Target, a cytoplasmic protein from Pseudomonadota (possibly a single domain of it): MTSHHLAVEAQAFRTSKERQREDAMQRAALQILCGIDLESVLAARKDEKAAAIRRLERLIERERLKGTGGHWSYDLNRHIALKQAFDRIRATMSPA

Starting antibody Fv: VH: EVQLVESGGGLVQPGGSLRLSCAASGFISSSTITHWVRQAPGKGLEWVASISPLLDATYYADSVKGRFTISADTSKNTAYLQMNSLRAEDTAVYYCARNSALYYLEYWGQGTLVTVSS VL: DIQMTQSPSSLSASVGDRVTITCRASQSINNKLAWYQQKPGKAPKLLIYSASTLQSGVPSRFSGSRSGTDFTLTISSLQPEDFATYYCQQYKLFPWTFGQGTKVEIK

Predicted starting complex, target first:
Amino acid sequence: MTSHHLAVEAQAFRTSKERQREDAMQRAALQILCGIDLESVLAARKDEKAAAIRRLERLIERERLKGTGGHWSYDLNRHIALKQAFDRIRATMSPA
Amino acid sequence: EVQLVESGGGLVQPGGSLRLSCAASGFISSSTITHWVRQAPGKGLEWVASISPLLDATYYADSVKGRFTISADTSKNTAYLQMNSLRAEDTAVYYCARNSALYYLEYWGQGTLVTVSS
Amino acid sequence: DIQMTQSPSSLSASVGDRVTITCRASQSINNKLAWYQQKPGKAPKLLIYSASTLQSGVPSRFSGSRSGTDFTLTISSLQPEDFATYYCQQYKLFPWTFGQGTKVEIK
């Protein structure tokens, strides 16, 4: 195996590990900042997902207003994590 | 590996305009926020603007509000900084930067120089 | 807006020295503080995030700490490649703000 081939495989491995790290950080951030177990909701029934979506909509709007007003409790990590959870749950409910 | 490449810098007269581009490649997340940070010669770092396509939100430093517009084309993984009504104090190296999920500035480009001079 | 007051503005040190740089936030930012290293003609490089978490690939001689709104970057044993300018940055609230920078020079 040439040193060039090994370098390409090493970069692909590093890229995969970076994606896994980001996914883990997203899940941890959502649980820590928002008290939402994303994995549990993604596995839930459609009516439970719909309830989670409505809750997330309220939380997202509240965080947006905090950010617009410069409120001390605004947290960009929470704002993004809420939107990511919303999008991921919606994606499991949309056939296409 | 994530790579960020800025372009569009150059010499411009006061009152002129430039458009900077930040092209991204490598691992890219739809939640990533793109930032512009500038550094005047011999000076420190100053945050300029940020865009979150996910949140549909843009943010600007007071020093550039009304003159600069940040935008993004997510299909090209490229962000732009339209700079209008340029002033001498806008002379700087302009870096684009991207965060990871925790929103500190993890990835940086090499910068593009903007010189505003008569 | 949150002001970040960084000190000292510069320092001279020898290889092997322990170097301490401080940064104070004008209001609570929780742990939303990062440290960057910048060498001449180069882009900044992330060293530390969340006040004390070392970025992957950064040598363990770098460490960060927090006491309230006071934050510290420590280099336990300065190496030749550590001569650079260091910046703190808060990412609690927009606008993001940086400290003024600390230039670490060879003595």

The site comprises two helical stretches, T15 to A29 and L76 to D87, and the loop from G70 to D75. At the outset, VH meets the helices, while VL meets the loop and neighboring L76. Antibody residues are marked VH or VL and numbered sequentially along each chain; unmarked residues belong to the target.

All structures and effects described here come from computation, not experiment. Each design is built on, and compared with, the best so far, called the incumbent.

## Design 1: CDR-H1

VH S31→T gives a better predicted binder and becomes the incumbent. The serine lies against Q84 and hydrogen-bonds to it. Threonine still touches Q84, but bonds to E22 instead and also packs against I80, while VH A101 gains contact with M25. The added methyl group plausibly suits a position beside nonpolar I80.

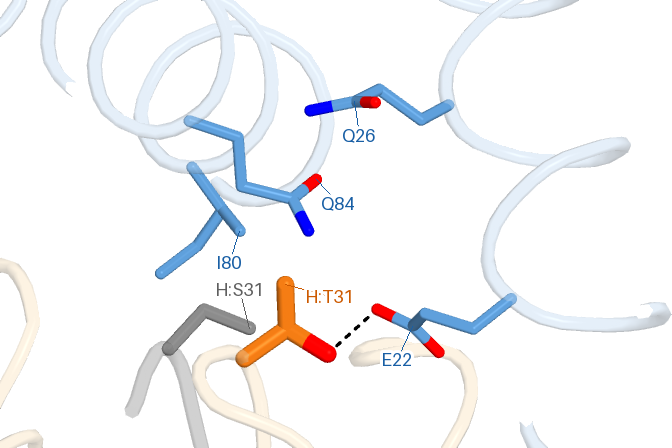
VH S31→T near E22, I80 and Q84, with the old side chain in gray, the new one in orange and target residues in blue. The close-ups each come from a single predicted structure, whose polar contacts are dashed; the text follows the consensus of the predictions, so the two can differ.

## Design 2: CDR-H2 and CDR-H3

VH L55→Q, S100→Y, A101→T and Y103→S together make predicted binding much weaker, and the incumbent stays. The model cannot place this variant with confidence. In the incumbent, VH L55 rests on H79, I80 and K83, VH S100 grazes R21 and E22, VH A101 meets M25, and VH Y103 meets N77. A polar glutamine may suit the leucine's patch poorly, but the four effects cannot be separated.

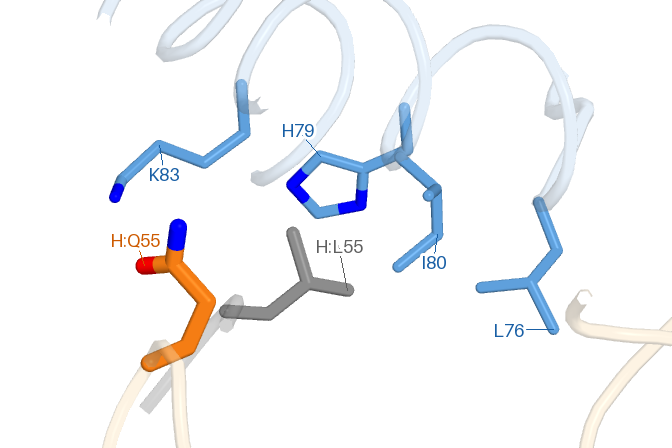
VH L55→Q beside H79, I80 and K83, with the variant laid onto the earlier design's pose.

## Design 3: CDR-H1

With VH G26→S and S29→H, predicted binding is essentially unchanged, and neither is kept. The glycine only brushes Q11, and its replacement has no consistent partner. Histidine packs against E22 where VH S29 made a hydrogen bond, and VH F27 loses contact with T15. The exchange appears roughly even.

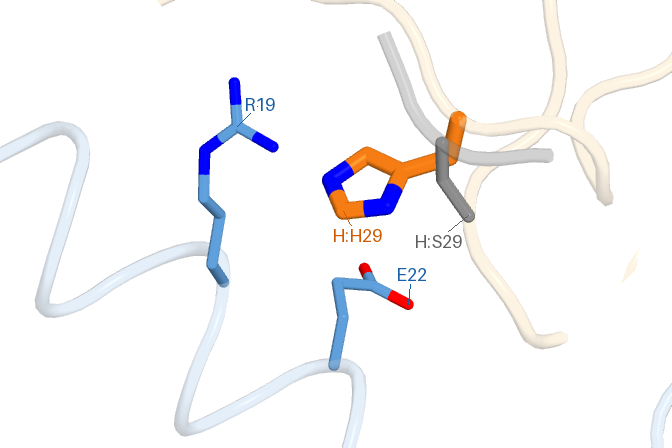
VH S29→H near R19 and E22.

## Design 4: CDR-H2

Predicted affinity rises with VH L54→I, which is carried forward. Isoleucine keeps the leucine's packing on I80 and K83 and its backbone hydrogen bond to K83, and adds contact with Q84. VH I33 also comes to rest on I80. Since the two side chains are isomers, the gain probably reflects shape, with branching nearer the backbone fitting this helix face better.

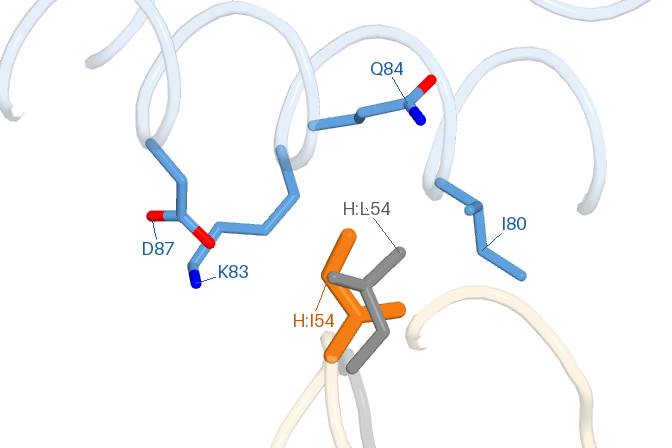
VH L54→I beside I80, K83, Q84 and D87.

## Design 5: CDR-L1

VL Q27→S leaves predicted binding about the same and is not adopted. The glutamine scarcely reaches G70, and serine makes no lasting contact, as befits a peripheral position. Elsewhere, VH F27 loses its packing on E22, VH I33 on I80 and VH A101 on M25, without evident cost.

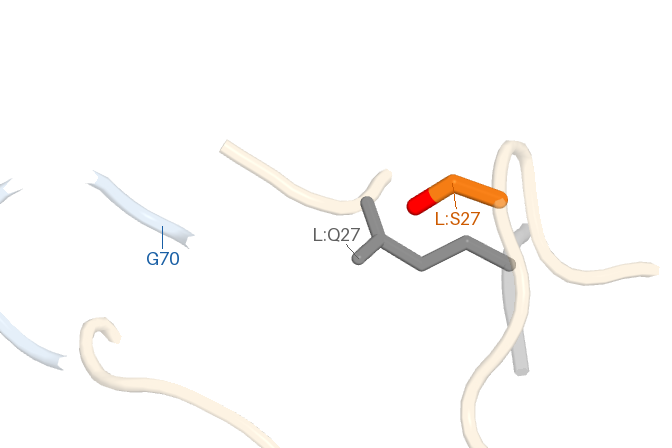
VL Q27→S near G70.

## Design 6: CDR-H3 and CDR-L3

The pairing of VH Y103→R with VL F94→I is far less likely to bind, by the model, and is discarded. Both original rings lie against L76, and the tyrosine also covers N77 and I80. The variant has no reliable placement. Putting a charge beside L76 and I80 could be costly, as could shrinking the other ring, and either may be responsible.

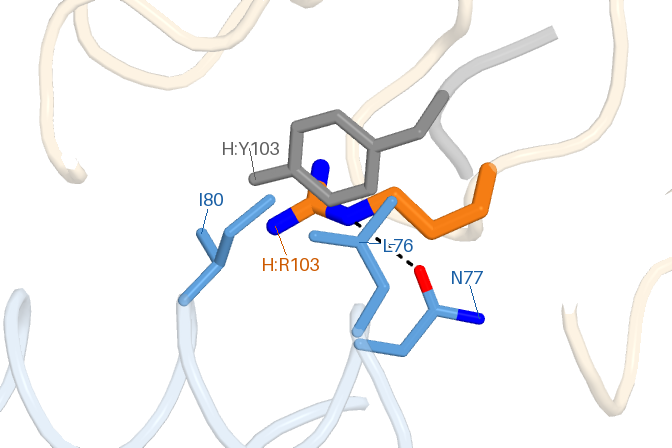
VH Y103→R beside L76, N77 and I80.

## Design 7: CDR-H1 and CDR-H3

VH F27→M with L102→F produces no clear change in predicted affinity, so the incumbent stands. Methionine gives up the ring's contacts with E18, R19 and E22. At VH 102, the leucine's packing on M25 becomes a glancing touch on M25 and N77. VH S29 regains a hydrogen bond to E22, which may compensate, or the lost contacts may simply contribute little.

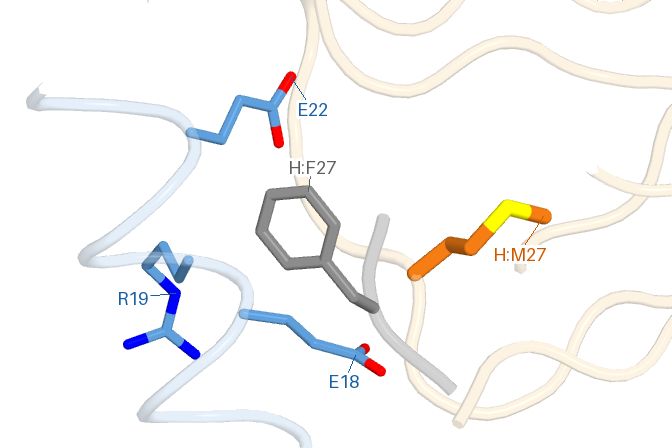
VH F27→M near E18, R19 and E22.

## Design 8: CDR-H1 and CDR-H3

Combining VH S29→F with Y103→R sharply reduces predicted binding, and both are dropped. The serine has no stable partner in the incumbent, whereas the tyrosine lies across L76, N77 and I80. No dependable complex emerges. Arginine at VH 103 is shared with design 6, which makes it the likelier cause, although it is not tested alone.

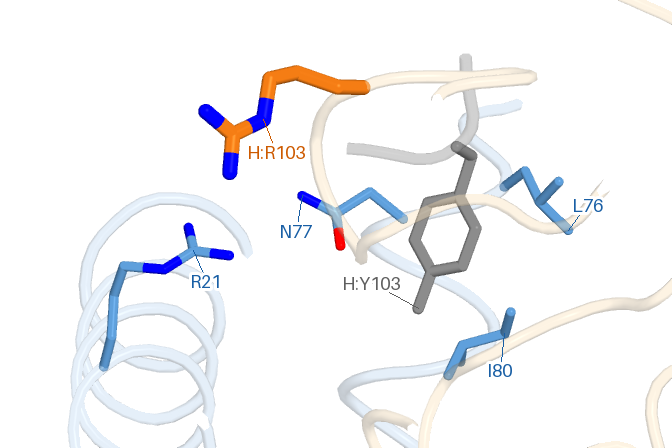
VH Y103→R near R21, L76, N77 and I80, with the variant laid onto the earlier design's pose.

## Design 9: The three VH loops

VH F27→I, S29→M, I54→L and S100→N yield a much poorer predicted binder, which is set aside. Its orientation on the target is uncertain. The substitutions remove the ring lying on E18, R19 and E22, enlarge two serines with little or no target contact, and undo the gain against I80, K83 and Q84. Earlier designs accommodate VH L54, so that reversal alone seems unlikely to explain so large a loss.

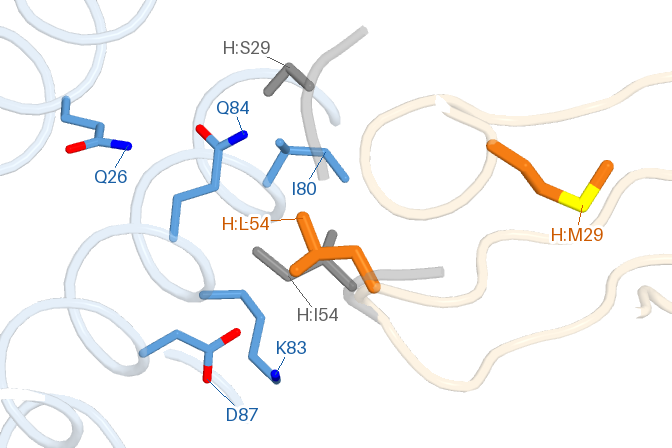
VH I54→L and S29→M with Q26, I80, K83, Q84 and D87.

## Design 10: VH and VL loops

Predicted affinity falls steeply with VH G26→S, L55→Y and L102→I plus VL L93→T, and none is retained. The glycine has no regular contact, but each leucine has: VH L55 with H79, I80 and K83, VH L102 with M25, and VL L93 with G70 and Y74. The model finds no convincing fit for the variant. Because VH G26→S is tolerated in design 3, suspicion falls on the leucine replacements.

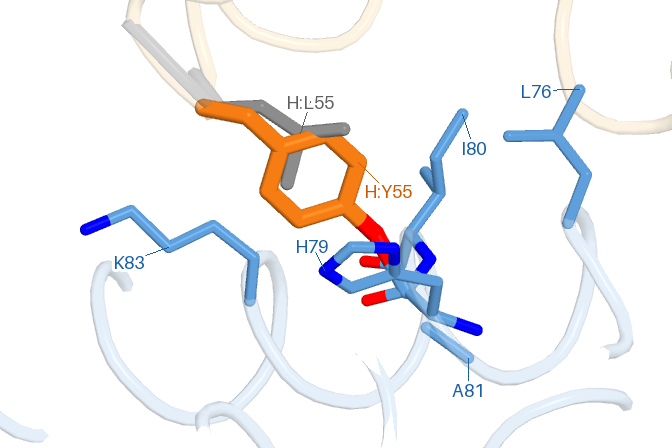
VH L55→Y beside L76, H79, I80 and K83.

## Design 11: CDR-H3

On its own, VH Y103→S leaves predicted binding virtually unchanged, and the tyrosine stays. Serine still touches L76, and replaces packing on N77 and I80 with a hydrogen bond to N77. A small hydroxyl side chain can apparently stand in for the ring. This suggests that the loss in design 2 involves its other substitutions.

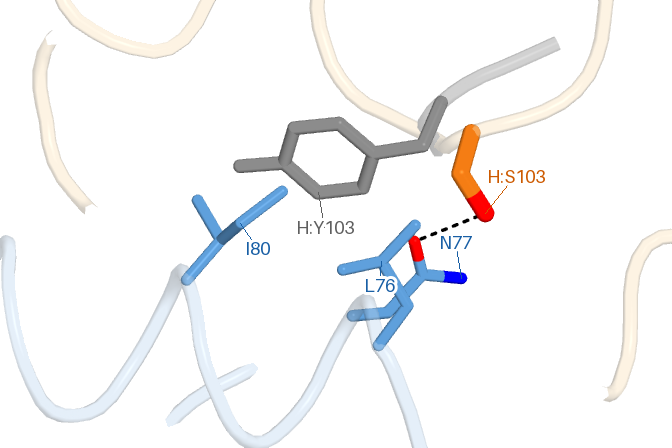
VH Y103→S beside L76, N77 and I80.

## Design 12: CDR-H2 and CDR-L3

VH L55→M and VL L93→F make a far weaker predicted binder, leaving the incumbent in place. The VH leucine sits on H79, I80 and K83, and the VL leucine on G70 and Y74; without them, the complex cannot be modelled confidently. Both replacements are nonpolar, so shape probably matters at one or both positions.

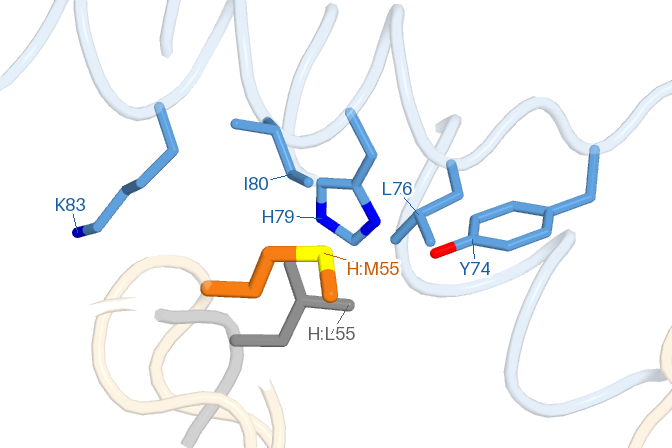
VH L55→M near Y74, L76, H79, I80 and K83.

## Design 13: CDR-H2

With VH I54→D alone, predicted binding is greatly reduced, and isoleucine is retained. No trustworthy arrangement replaces its packing on I80, K83 and Q84 and its backbone bond to K83. Although K83 might seem to invite an acid, the position evidently favors a hydrocarbon. Aspartate would be costly to shield from water against I80, and D87 may repel it.

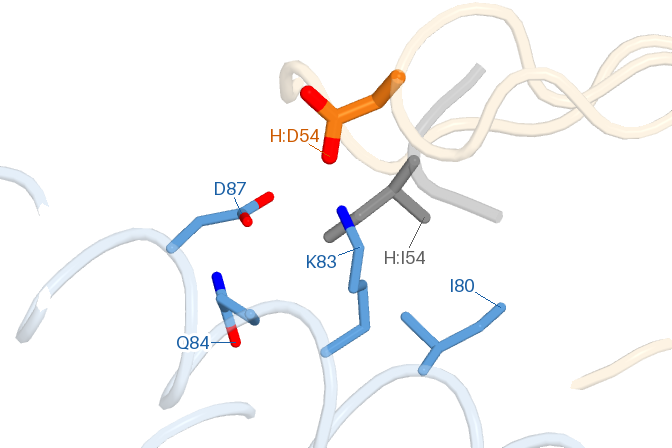
VH I54→D near I80, K83, Q84 and D87, with the variant laid onto the earlier design's pose.

## Design 14: CDR-H1 and CDR-H3

VH F27→Y, S29→Y, A101→F and Y103→T improve predicted binding, and all four enter the incumbent. VH Y27 keeps the contacts with E18, R19 and E22, adds T15, and hydrogen-bonds to E22. VH Y29 packs on E22 and M25, where serine had no firm contact, and VH S30 now bonds to E22 through both backbone and side chain. VH F101 extends the alanine's contact with M25 to Q26 and A29.

VH T103 keeps L76 and gives up I80, while bonding to N77 through its backbone and hydroxyl. Broader coverage of the first helix and the new hydrogen bonds plausibly account for the gain, but no single substitution can be credited.

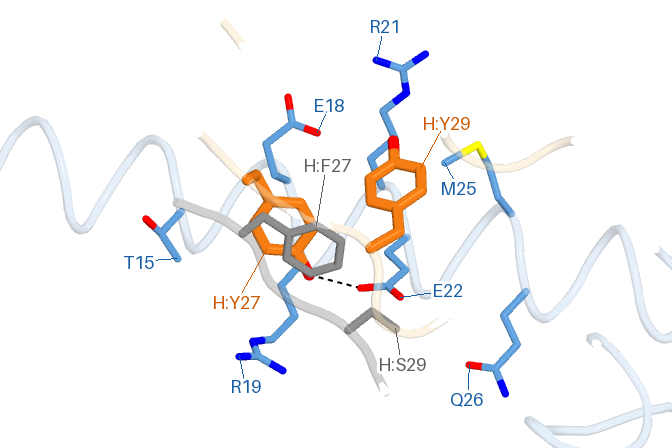
VH F27→Y and S29→Y along T15, E18, R19, E22 and M25.

## Design 15: CDR-H3

Predicted affinity holds roughly level with VH L102→Y, and the incumbent is kept. Leucine now only skims N77, whereas tyrosine packs against it. The ring evidently has room, but this contact brings no clear benefit.

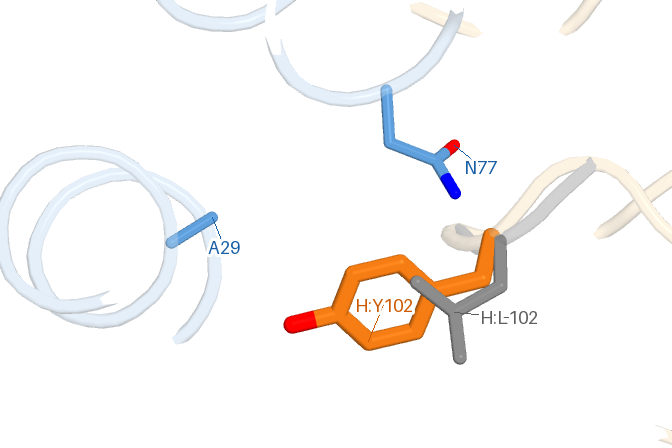
VH L102→Y near A29 and N77.

## Design 16: CDR-H1 and CDR-H3

VH I33→L together with L102→Y is more likely to bind, by the model, and becomes the incumbent. Leucine at VH 33 only grazes L76 and I80, on which isoleucine packs. The tyrosine, replacing a slight touch on N77, now spans M25, A29 and N77, linking both helices. Since it is neutral alone, the change at VH 33 may let it settle more fully. Whether VH I33→L would help by itself is unknown.

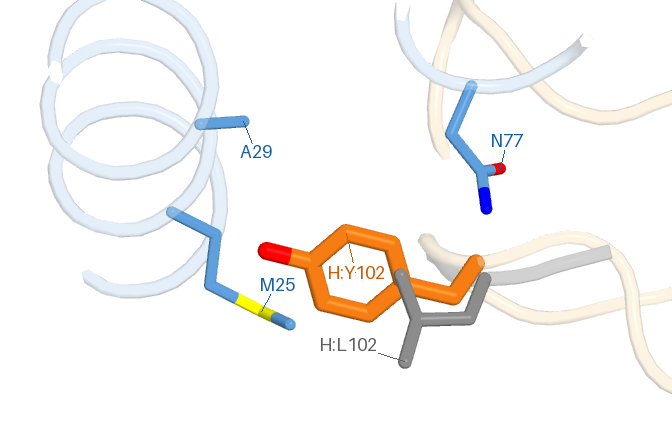
VH L102→Y beside M25, A29 and N77.

## Design 17: The three VH loops

With VH L33→R, L55→M, Y102→H and T103→I, predicted binding is far weaker, and the incumbent remains. The variant has no well-defined position on the target. Arginine brings a charge near L76 and I80, methionine alters the fit to H79, I80 and K83, histidine shrinks the ring spanning M25, A29 and N77, and isoleucine lacks the hydroxyl that bonds to N77. Any of these could contribute.

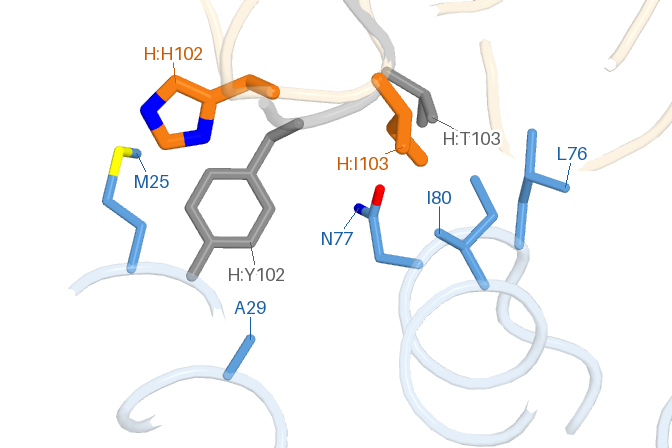
VH Y102→H and T103→I near M25, A29, L76, N77 and I80, with the variant laid onto the earlier design's pose.

## What the target favors

Design 16 is the best overall, a much better predicted binder than the starting Fv, with a confidently modelled interface. It carries VH F27→Y, S29→Y, S31→T, I33→L, L54→I, A101→F, L102→Y and Y103→T.

Final sequence: VH: EVQLVESGGGLVQPGGSLRLSCAASGYIYSTTLTHWVRQAPGKGLEWVASISPILDATYYADSVKGRFTISADTSKNTAYLQMNSLRAEDTAVYYCARNSFYTYLEYWGQGTLVTVSS VL: DIQMTQSPSSLSASVGDRVTITCRASQSINNKLAWYQQKPGKAPKLLIYSASTLQSGVPSRFSGSRSGTDFTLTISSLQPEDFATYYCQQYKLFPWTFGQGTKVEIK

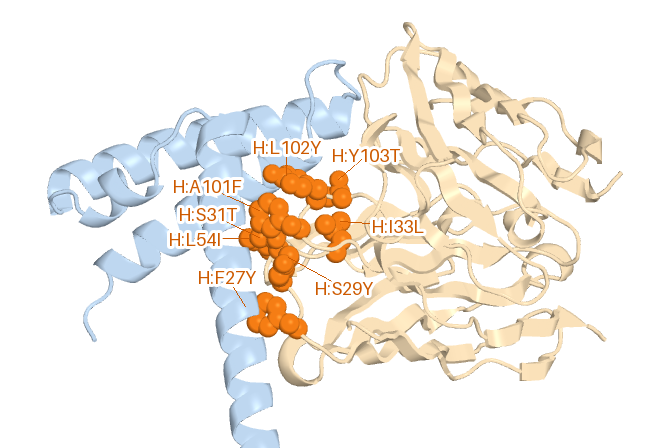
The final complex, with the target in pale blue, the binder in pale orange and side chains that differ from the start as orange spheres.

Against H79, I80, K83 and Q84, the predictions favor branched nonpolar side chains at VH 54 and 55, with threonine at VH 31. Isoleucine is preferred at VH 54. Every design replacing VH L55 fares much worse, though each has other substitutions too.

Along the first helix, the model favors, as a group, tyrosines at VH 27 and 29, hydrogen bonds from VH Y27 and S30 to E22, and phenylalanine at VH 101 over M25, Q26 and A29. Tyrosine at VH 102 helps in company with VH L33. At VH 103, a small hydroxyl side chain can touch L76 while bonding to N77.

VL holds the loop with its original residues: VL K32 forms a salt bridge with D75, VL K92 bonds to the backbone of W72 and Y74, VL L93 packs on G70 and Y74, and VL F94 meets L76.

The predictions disfavor charge near L76 and I80, most clearly aspartate at VH 54 and probably arginine at VH 103. They also counsel caution in replacing VH L55, VL L93 or VL F94, even with other nonpolar residues.